# A nanobody against a CsbD family protein from Kribbella flavida

A tryptophan near the N terminus stood out in this site on the target, a CsbD family protein from Kribbella flavida. It sat in a loop beside helices where glutamates and arginines surrounded a modest patch of nonpolar side chains.

Target sequence: MGSWGDRRKERKLIEAIEEAGSQKQKWEGAQKAAREAHGLPGRMTAIKGAADGINRAGRAEKAATKKLEKFYRKQAEKDR

Starting nanobody sequence: QVQLVESGGGSVQAGGSLRLSCAASGVTSSVYTMGWFRQAPGKQREFVAAILLATDSTYYADSVKGRFTITRDNAKNTMYLQMDSLKPEDTAVYYCNAREYTRSRGLYDYWGQGTQVTVSS

Predicted complex (target, then binder):
């Protein structure tokens, strides 16, 4: 792509963002379902487990996004 | 199908300003980056500026930093490149670019047809 970048590295970074976002959405759905499962054993444990999953996926998404921003910043500095 | 149409190119004297527009259609949430590249005769196409759409973060080649500004108007599906303090070295065909990612296709680039910018001494 002209002088801009290692396409394979860019692709892997975008894939990481997509995967983390997908996992976050899955955990958000699981938490909603657990909150609606009134009276079932283990409901509160499931709500907490889903919240933990949301937080881990959110941190992963933010970290991957920062890596992509750093990648673009480095490519911009190298472009001649 | 993403389609990109550049406009706003022309001739200007050194020190002048131009604003390029990129009218975009078909842009979905699968498009991660939009930007501008340029190509002078006999040279390789080079990066000018980009926006990462998820964060609105902007990135500029060192040669244009401080002089060019990339912006986006979501209501009009249009991206702009404000070019100030133009130099003869900025003479090139300017291309709008969009980068899309899907799991089925991977990373895919769309390009406009280009618009000529000519900066005279």
């Amino acid at each position: 792509m002209g002088s801009w970048g290692d396409r394979r590295k860019e692709r892997k970074l975008i894939e990481a963002i997509e995967e983390a976002g997908s996992q976050k959405q899955k955990w958000e759905g699981a938490q909603k379902a657990a909150r609606e499962a009134h009276g079932l054993p283990g409901r509160m444990t499931a709500i907490k487990g889903a919240a933990d999953g949301i937080n881990r996926a959110g941190r992963a998404e933010k970290a991957a996004t920062k890596k992509l921003e750093k990648f673009y910043r480095k490519q911009a500095e190298k472009d001649r | 199908q993403v389609q990109l149409v550049e406009s706003g190119g022309g001739s200007v004297q050194a020190g002048g300003s131009l604003r390029l527009s990129c009218a975009a259609s078909g842009v979905t949430s699968s498009v991660y980056t939009m930007g501008w590249f340029r190509q002078a005769p006999g040279k390789q196409r080079e990066f000018v500026a980009a926006i990462l759409l998820a964060t609105d973060s902007t990135y500029y080649a060192d040669s244009v930093k401080g002089r060019f500004t990339i912006t986006r108007d979501n209501a009009k599906n249009t991206m702009y490149l404000q070019m100030d303090s133009l130099k003869p070295e900025d003479t090139a065909v300017y291309y709008c670019n969009a980068r899309e990612y899907t799991r089925s296709r991977g990373l895919y680039d769309y390009w406009g047809q280009g618009t000529q910018v000519t900066v005279s001494s």

Numbering is sequential along each chain and follows no antibody scheme. The structures, and the effect of every substitution, were inferred by computation rather than measured.

In the starting model, the binder's framework residues F37 and F47 lay against that tryptophan, W4. CDR1 reached the target's I14, E18 and Y72, CDR2 covered the helix around E69, and CDR3 ran along the stretch from R7 to E19. Each candidate was built on the baseline, meaning the best design so far, and compared with it.

## CDR1 and CDR3 around the target's I14

The first candidate changed Y to W at position 32 in CDR1, and its predicted affinity came out ahead of the starting design's. The tyrosine had rested on the target's I14 and E18 and formed a hydrogen bond with E18. The tryptophan kept both neighbours and extended to I17 and L68, though the hydrogen bond disappeared. Elsewhere, binder T33 lost its hydrogen bond to target Y72, and binder Y101 settled against target R11. The larger ring probably buried enough nonpolar surface to outweigh the polar losses. W32 was carried forward.

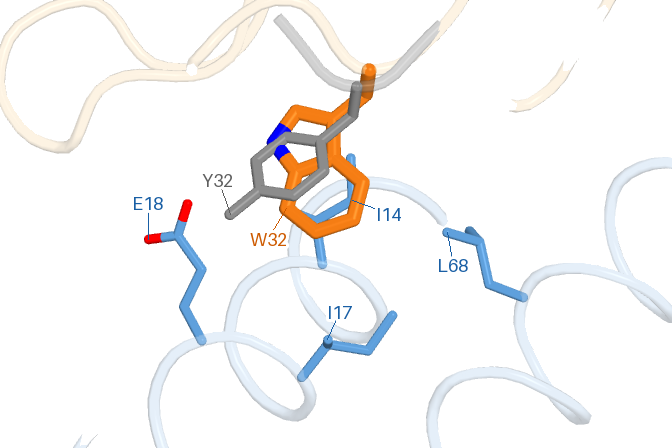
Y to W at position 32, with the old side chain in gray, the new one in orange, and target residues I14, I17, E18 and L68 in blue. Here and below, any dashes link polar atoms that lie close in one sampled model; the discussion ignores those that don't recur across predictions.

Introduced into this binder, Y to H at position 101 in CDR3 was a large improvement for predicted binding. Y101 had lain across the target's R11, I14, E15 and E18, with a hydrogen bond to E15. The histidine packed against just I14 and E15, but hydrogen-bonded to both E15 and E18. An imidazole has nitrogens on either side of a compact ring, which plausibly suited glutamates one helical turn apart. The gain came despite the loss of packing and a salt bridge between binder D62 and target R80. H101 joined the baseline.

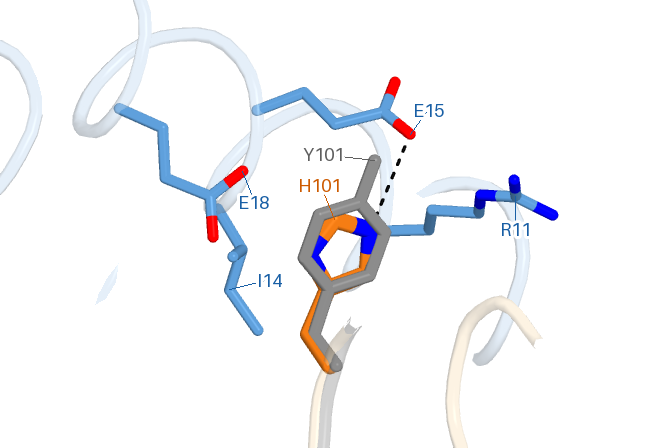
Y to H at position 101, beside target residues R11, I14, E15 and E18.

## The surface around the target's R7, E10 and Y72

The next candidate combined R to M at position 99 with L to I at position 107, both in CDR3. Against the baseline, its predicted binding was far weaker. Binder R99 had formed a salt bridge with target E10 while sitting close to the like-charged R7. L107 had lain along the target's R7, E10 and R11, with a backbone hydrogen bond to R7. The variant could not be placed reliably on the target, so there were no new contacts to read, and this pair alone could not show which substitution was responsible.

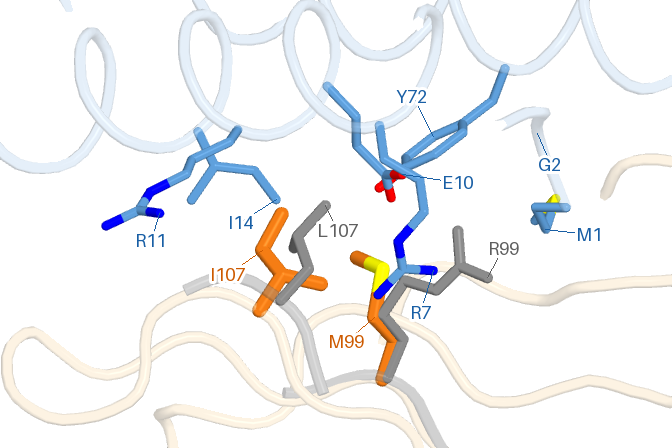
R to M at position 99 and L to I at position 107, laid onto the earlier pose near target R7, E10, R11, I14 and Y72.

With T to I at position 33 in CDR1, the candidate was predicted to underperform the baseline. Threonine and isoleucine both leaned on target Y72. Binder A50 gained contact with target W4, and D62 with R80, while binder L52 came away from target L68. The bulkier side chain may have shifted how CDR2 was seated, although these mixed changes offered no clear explanation. T33 stayed.

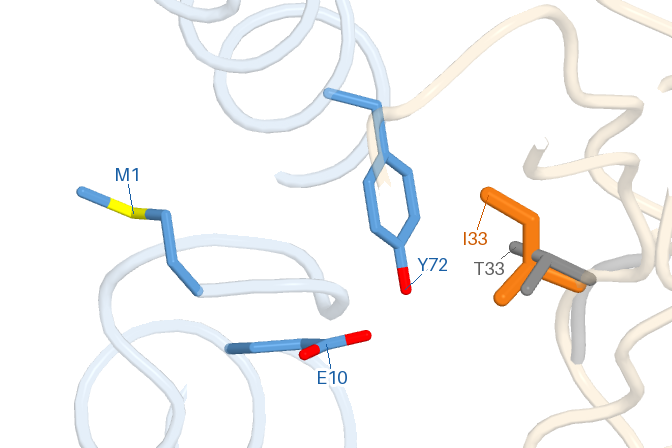
T to I at position 33, with target residues M1, E10 and Y72.

After H to N at position 101 and L to E at position 107, the binder was expected to hold the target far more loosely than the baseline did. No trustworthy bound arrangement emerged. Asparagine may have been too short to reproduce the histidine's bonds to target E15 and E18. A glutamate at 107, despite the nearby arginines, would have put negative charge beside target E10. Either could have contributed, and neither was kept.

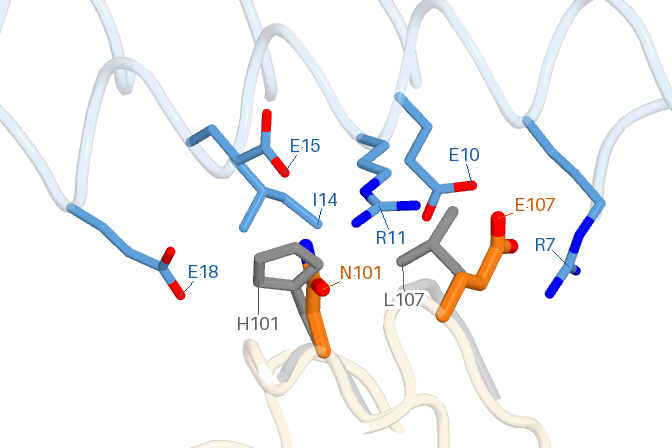
H to N at position 101 and L to E at position 107, laid onto the earlier pose along target R7, E10, R11, I14, E15 and E18.

For L to I at position 107 alone, affinity was estimated to be lower than the baseline's. Isoleucine retained the packing against target R7, E10 and R11, as well as the backbone hydrogen bond to R7, so the contacts did not account for the drop. The leucine remained.

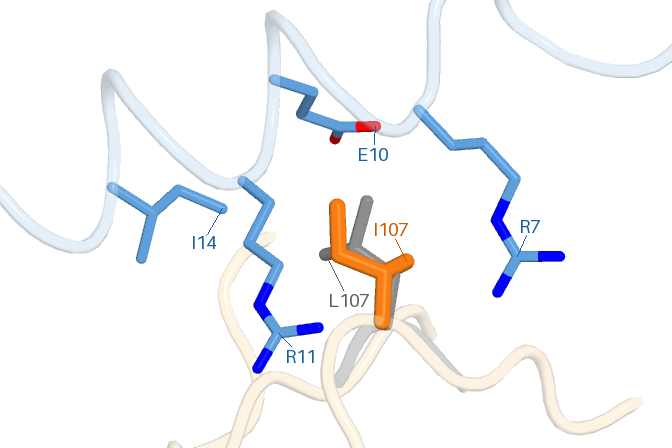
L to I at position 107, against target residues R7, E10, R11 and I14.

R to M at position 99, also taken alone, came out far behind the baseline in computed affinity. The model gave no dependable placement for it. Methionine removed the like-charge pairing with target R7 but also the salt bridge to E10, suggesting that the bridge mattered more in this background. This substitution was enough to produce a loss like that of the earlier pair.

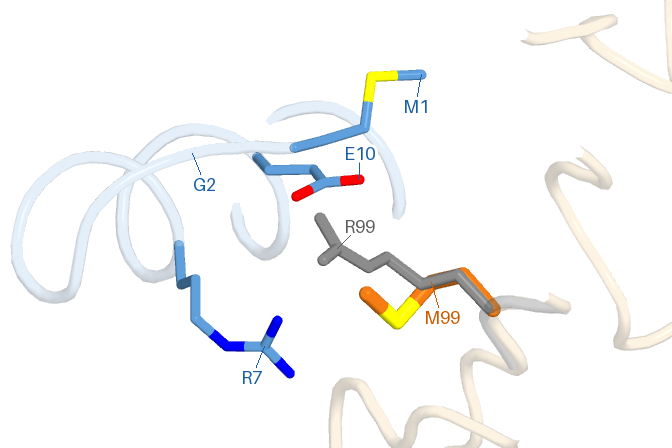
R to M at position 99, laid onto the earlier pose near target M1, G2, R7 and E10.

Put into the same baseline, Y in place of R at position 99 was a large setback for predicted binding. Again the binding geometry was uncertain. Tyrosine offered bulk and a hydroxyl but no positive charge for target E10, and apparently could not stand in for the arginine. The baseline was unchanged.

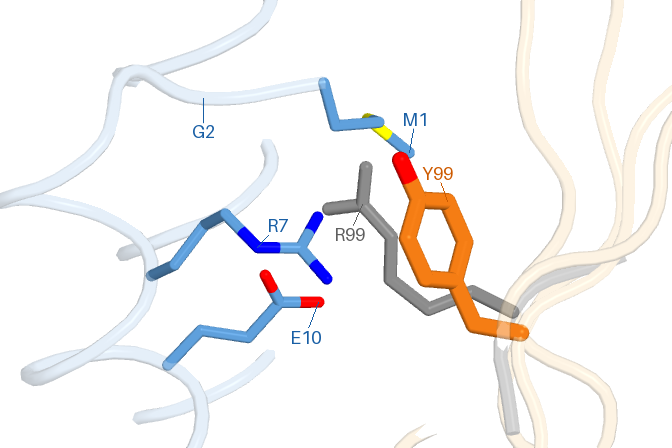
R to Y at position 99, laid onto the earlier pose near target M1, G2, R7 and E10.

## Along the target helix from R7 to E18

W to K at position 32 came together with L to D at position 107. Compared with the baseline, modelled binding was far weaker, and the complex was too uncertain to interpret. Lysine might have paired with target E18, and aspartate with R7 or R11. Both, however, replaced nonpolar packing residues, including the ring that covered target I14, I17 and L68. Lost packing was a likely cause, though the effects could not be separated. Both were discarded.

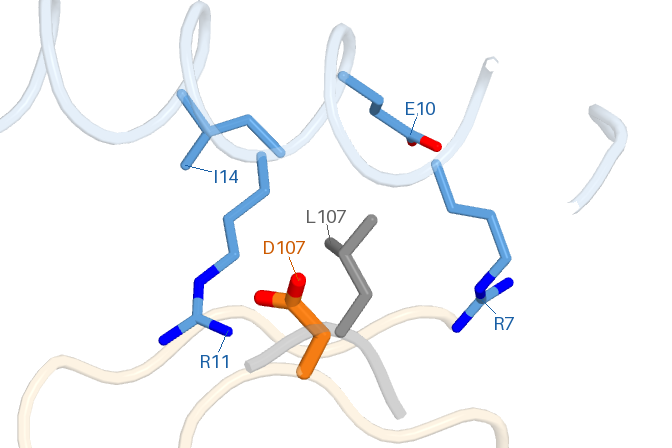
L to D at position 107, laid onto the earlier pose beside target R7, E10, R11 and I14.

The candidate with G to Y at position 106 in CDR3 was predicted to underperform the baseline by a wide margin. Glycine had only grazed target R11, whereas tyrosine packed against it, so the added contact did not explain the result. Glycine permits backbone angles that other residues disfavour, and the loop may have depended on that freedom. G106 was retained.

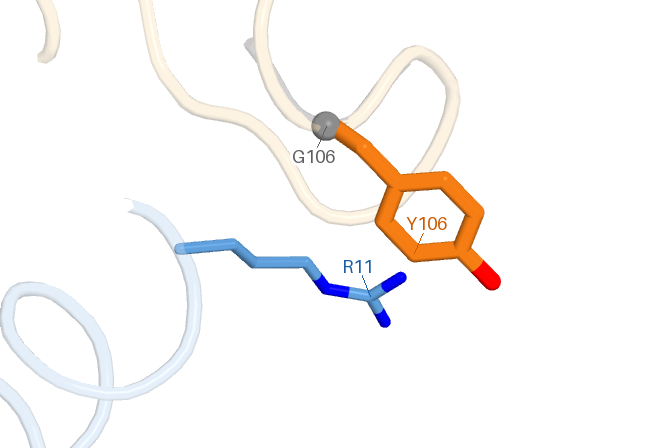
G to Y at position 106, next to target residue R11.

## CDR2 and CDR3 between the target's W4 and Y72

After A to L at position 50 in CDR2 and R to M at position 99, the binder was predicted to hold the target more tightly than the baseline did. A50 had made no consistent contact, but the leucine reached both target W4 and Y72. M99 only brushed the target's R7, E10, I14 and Y72. The salt bridge to E10 and the like-charge pairing with R7 were gone, as was the backbone hydrogen bond between binder L107 and target R7.

The methionine alone had fared very poorly on this same baseline, so L50 made the difference between those candidates. Nonpolar packing against the aromatic rings probably made the salt bridge dispensable. L50 was never tried alongside R99, which left open whether M99 helped or was merely tolerated. Both substitutions entered the baseline.

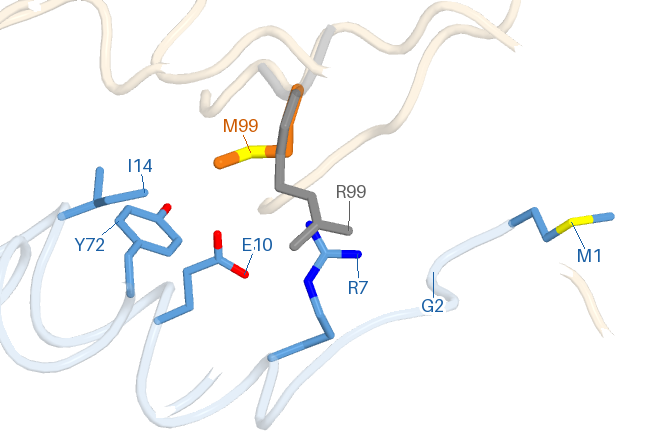
R to M at position 99, among target residues R7, E10, I14 and Y72.

## The CDR3 contact with the target's R7, E10 and R11

With S to N at position 30 in CDR1 and L to I at position 107, estimated affinity was close to that of the new baseline. Neither serine nor asparagine at 30 engaged the target steadily. Isoleucine kept the leucine's contacts with target R7, E10 and R11, and binder M99 moved into firmer contact with target I14. The pair was not adopted.

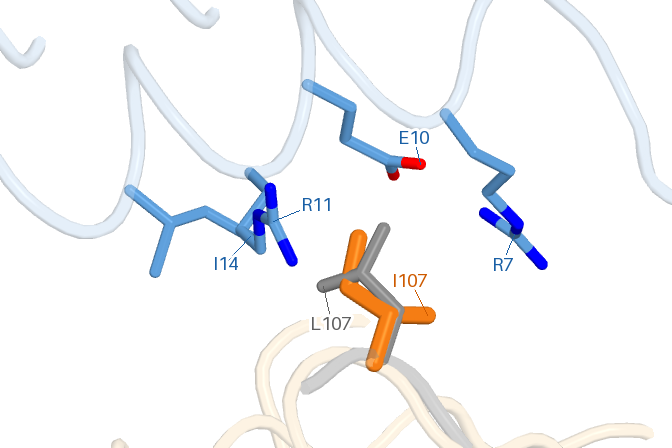
L to I at position 107, with target residues R7, E10, R11 and I14.

On its own, L to I at position 107 came out about even with the baseline in predicted affinity. It showed the same packing, including M99 against target I14, so the asparagine had apparently added little. This substitution had been unfavourable before L50 and M99 arrived, which suggested that even a conservative exchange depended on its surroundings. L107 stayed.

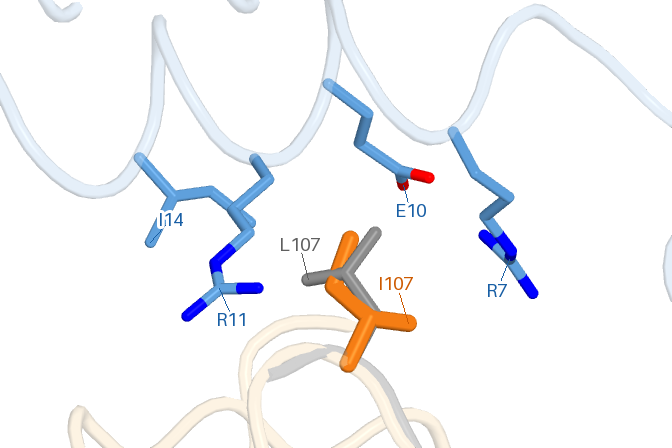
L to I at position 107, facing target residues R7, E10, R11 and I14.

In the same binder, L to W at position 107 was a large setback for modelled binding. No convincing docked arrangement was found. Leucine had fitted along target R7, E10 and R11, presumably against their aliphatic stems, and a rigid indole may have been too large for that space. It was dropped.

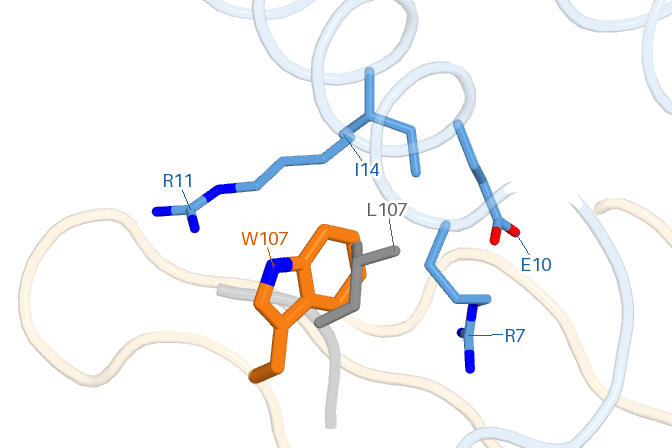
L to W at position 107, laid onto the earlier pose beside target R7, E10, R11 and I14.

## Polar residues of CDR2 and CDR3

For S to H at position 57 in CDR2, predicted binding was far weaker than the baseline's. The serine had hydrogen-bonded to target E69, and the histidine variant could not be positioned with confidence. Histidine had suited the glutamates facing position 101, but here its ring probably could not reproduce the geometry of a short hydroxyl. S57 was kept.

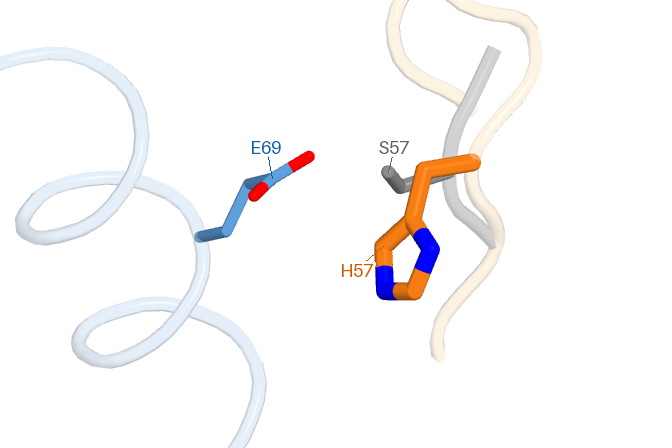
S to H at position 57, laid onto the earlier pose near target E69.

The candidate carrying T to V at position 102 in CDR3 fell far short of the baseline in the prediction. Threonine had made only glancing contact with target R11, and the variant's placement was unresolved, so the contacts gave little explanation. Valine is nearly the same shape but lacks the hydroxyl, which may have helped to hold the loop's conformation. T102 remained.

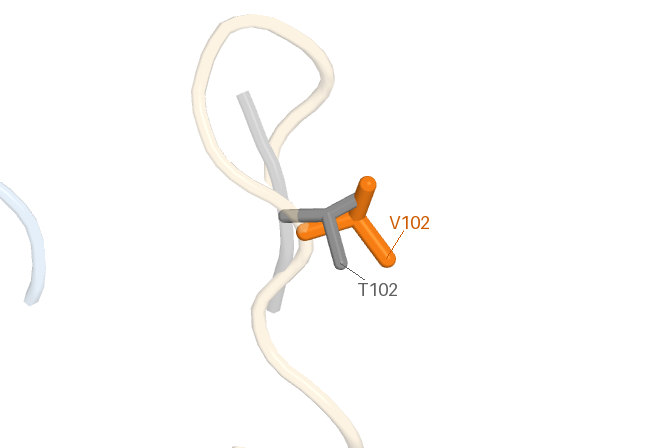
T to V at position 102, laid onto the earlier pose, with no target residue close enough to be drawn.

After D to Y at position 109 in CDR3, the binder was expected to grip the target much more loosely than the baseline did. The aspartate had formed a salt bridge with target R7, and the variant yielded no reliable complex. Loss of the charge, the added bulk, or both could have been responsible. D109 was left in place.

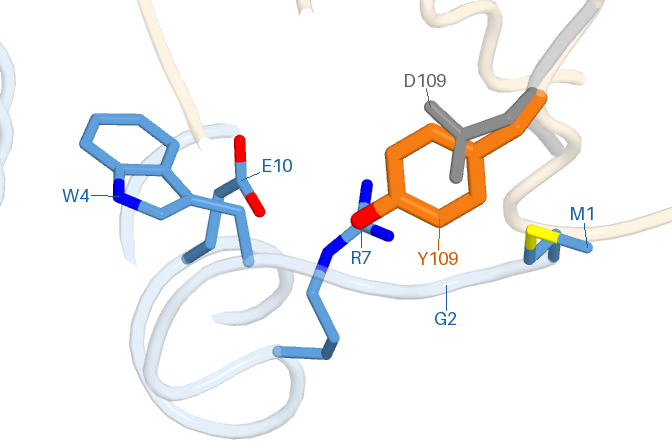
D to Y at position 109, laid onto the earlier pose near target W4, R7 and E10.

## The whole interface

The best design carried Y to W at position 32, A to L at position 50, R to M at position 99 and Y to H at position 101. Its predicted binding was far better than the starting nanobody's, and its interface was modelled with confidence.

Final sequence: QVQLVESGGGSVQAGGSLRLSCAASGVTSSVWTMGWFRQAPGKQREFVALILLATDSTYYADSVKGRFTITRDNAKNTMYLQMDSLKPEDTAVYYCNAMEHTRSRGLYDYWGQGTQVTVSS

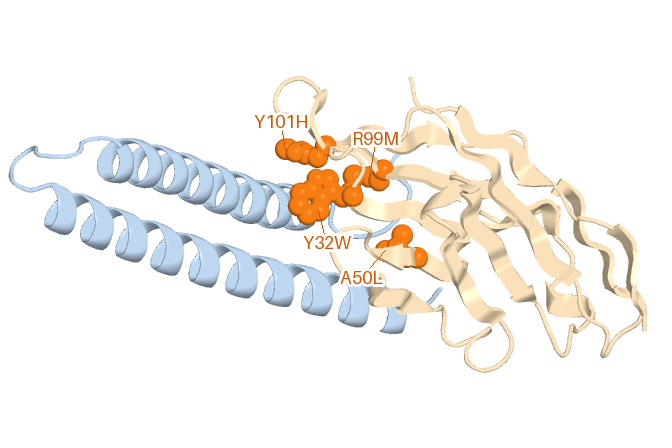
The whole final complex, with the target in pale blue, the binder in pale orange, and the side chains that differ from the start as orange spheres.

The predictions favoured a binder that covered the target's nonpolar patches with well-fitted side chains. That meant a large aromatic at position 32 over target I14, I17 and L68, and a leucine at 50 against target W4 and Y72. In the final model, binder F37 and F47 also lay against W4, while T33, L52 and Y59 gathered around Y72.

Around that packing, they favoured specific polar partners: histidine at 101 for target E15 and E18, a small hydroxyl at 57 for E69, and aspartate at 109 for R7. The final model also showed a hydrogen bond from binder W32 to target E18, and a salt bridge from binder E46 to target R80. Position 107 did best with a medium aliphatic side chain, leucine being the more dependable choice.

The predictions argued against extra bulk at 57, 106, 107 or 109, and against removing the hydroxyl at 102. Charged residues at 32 and 107 also fared poorly, though they were tried only in paired substitutions. Giving up the arginine at 99 was favoured only when leucine at 50 came with it.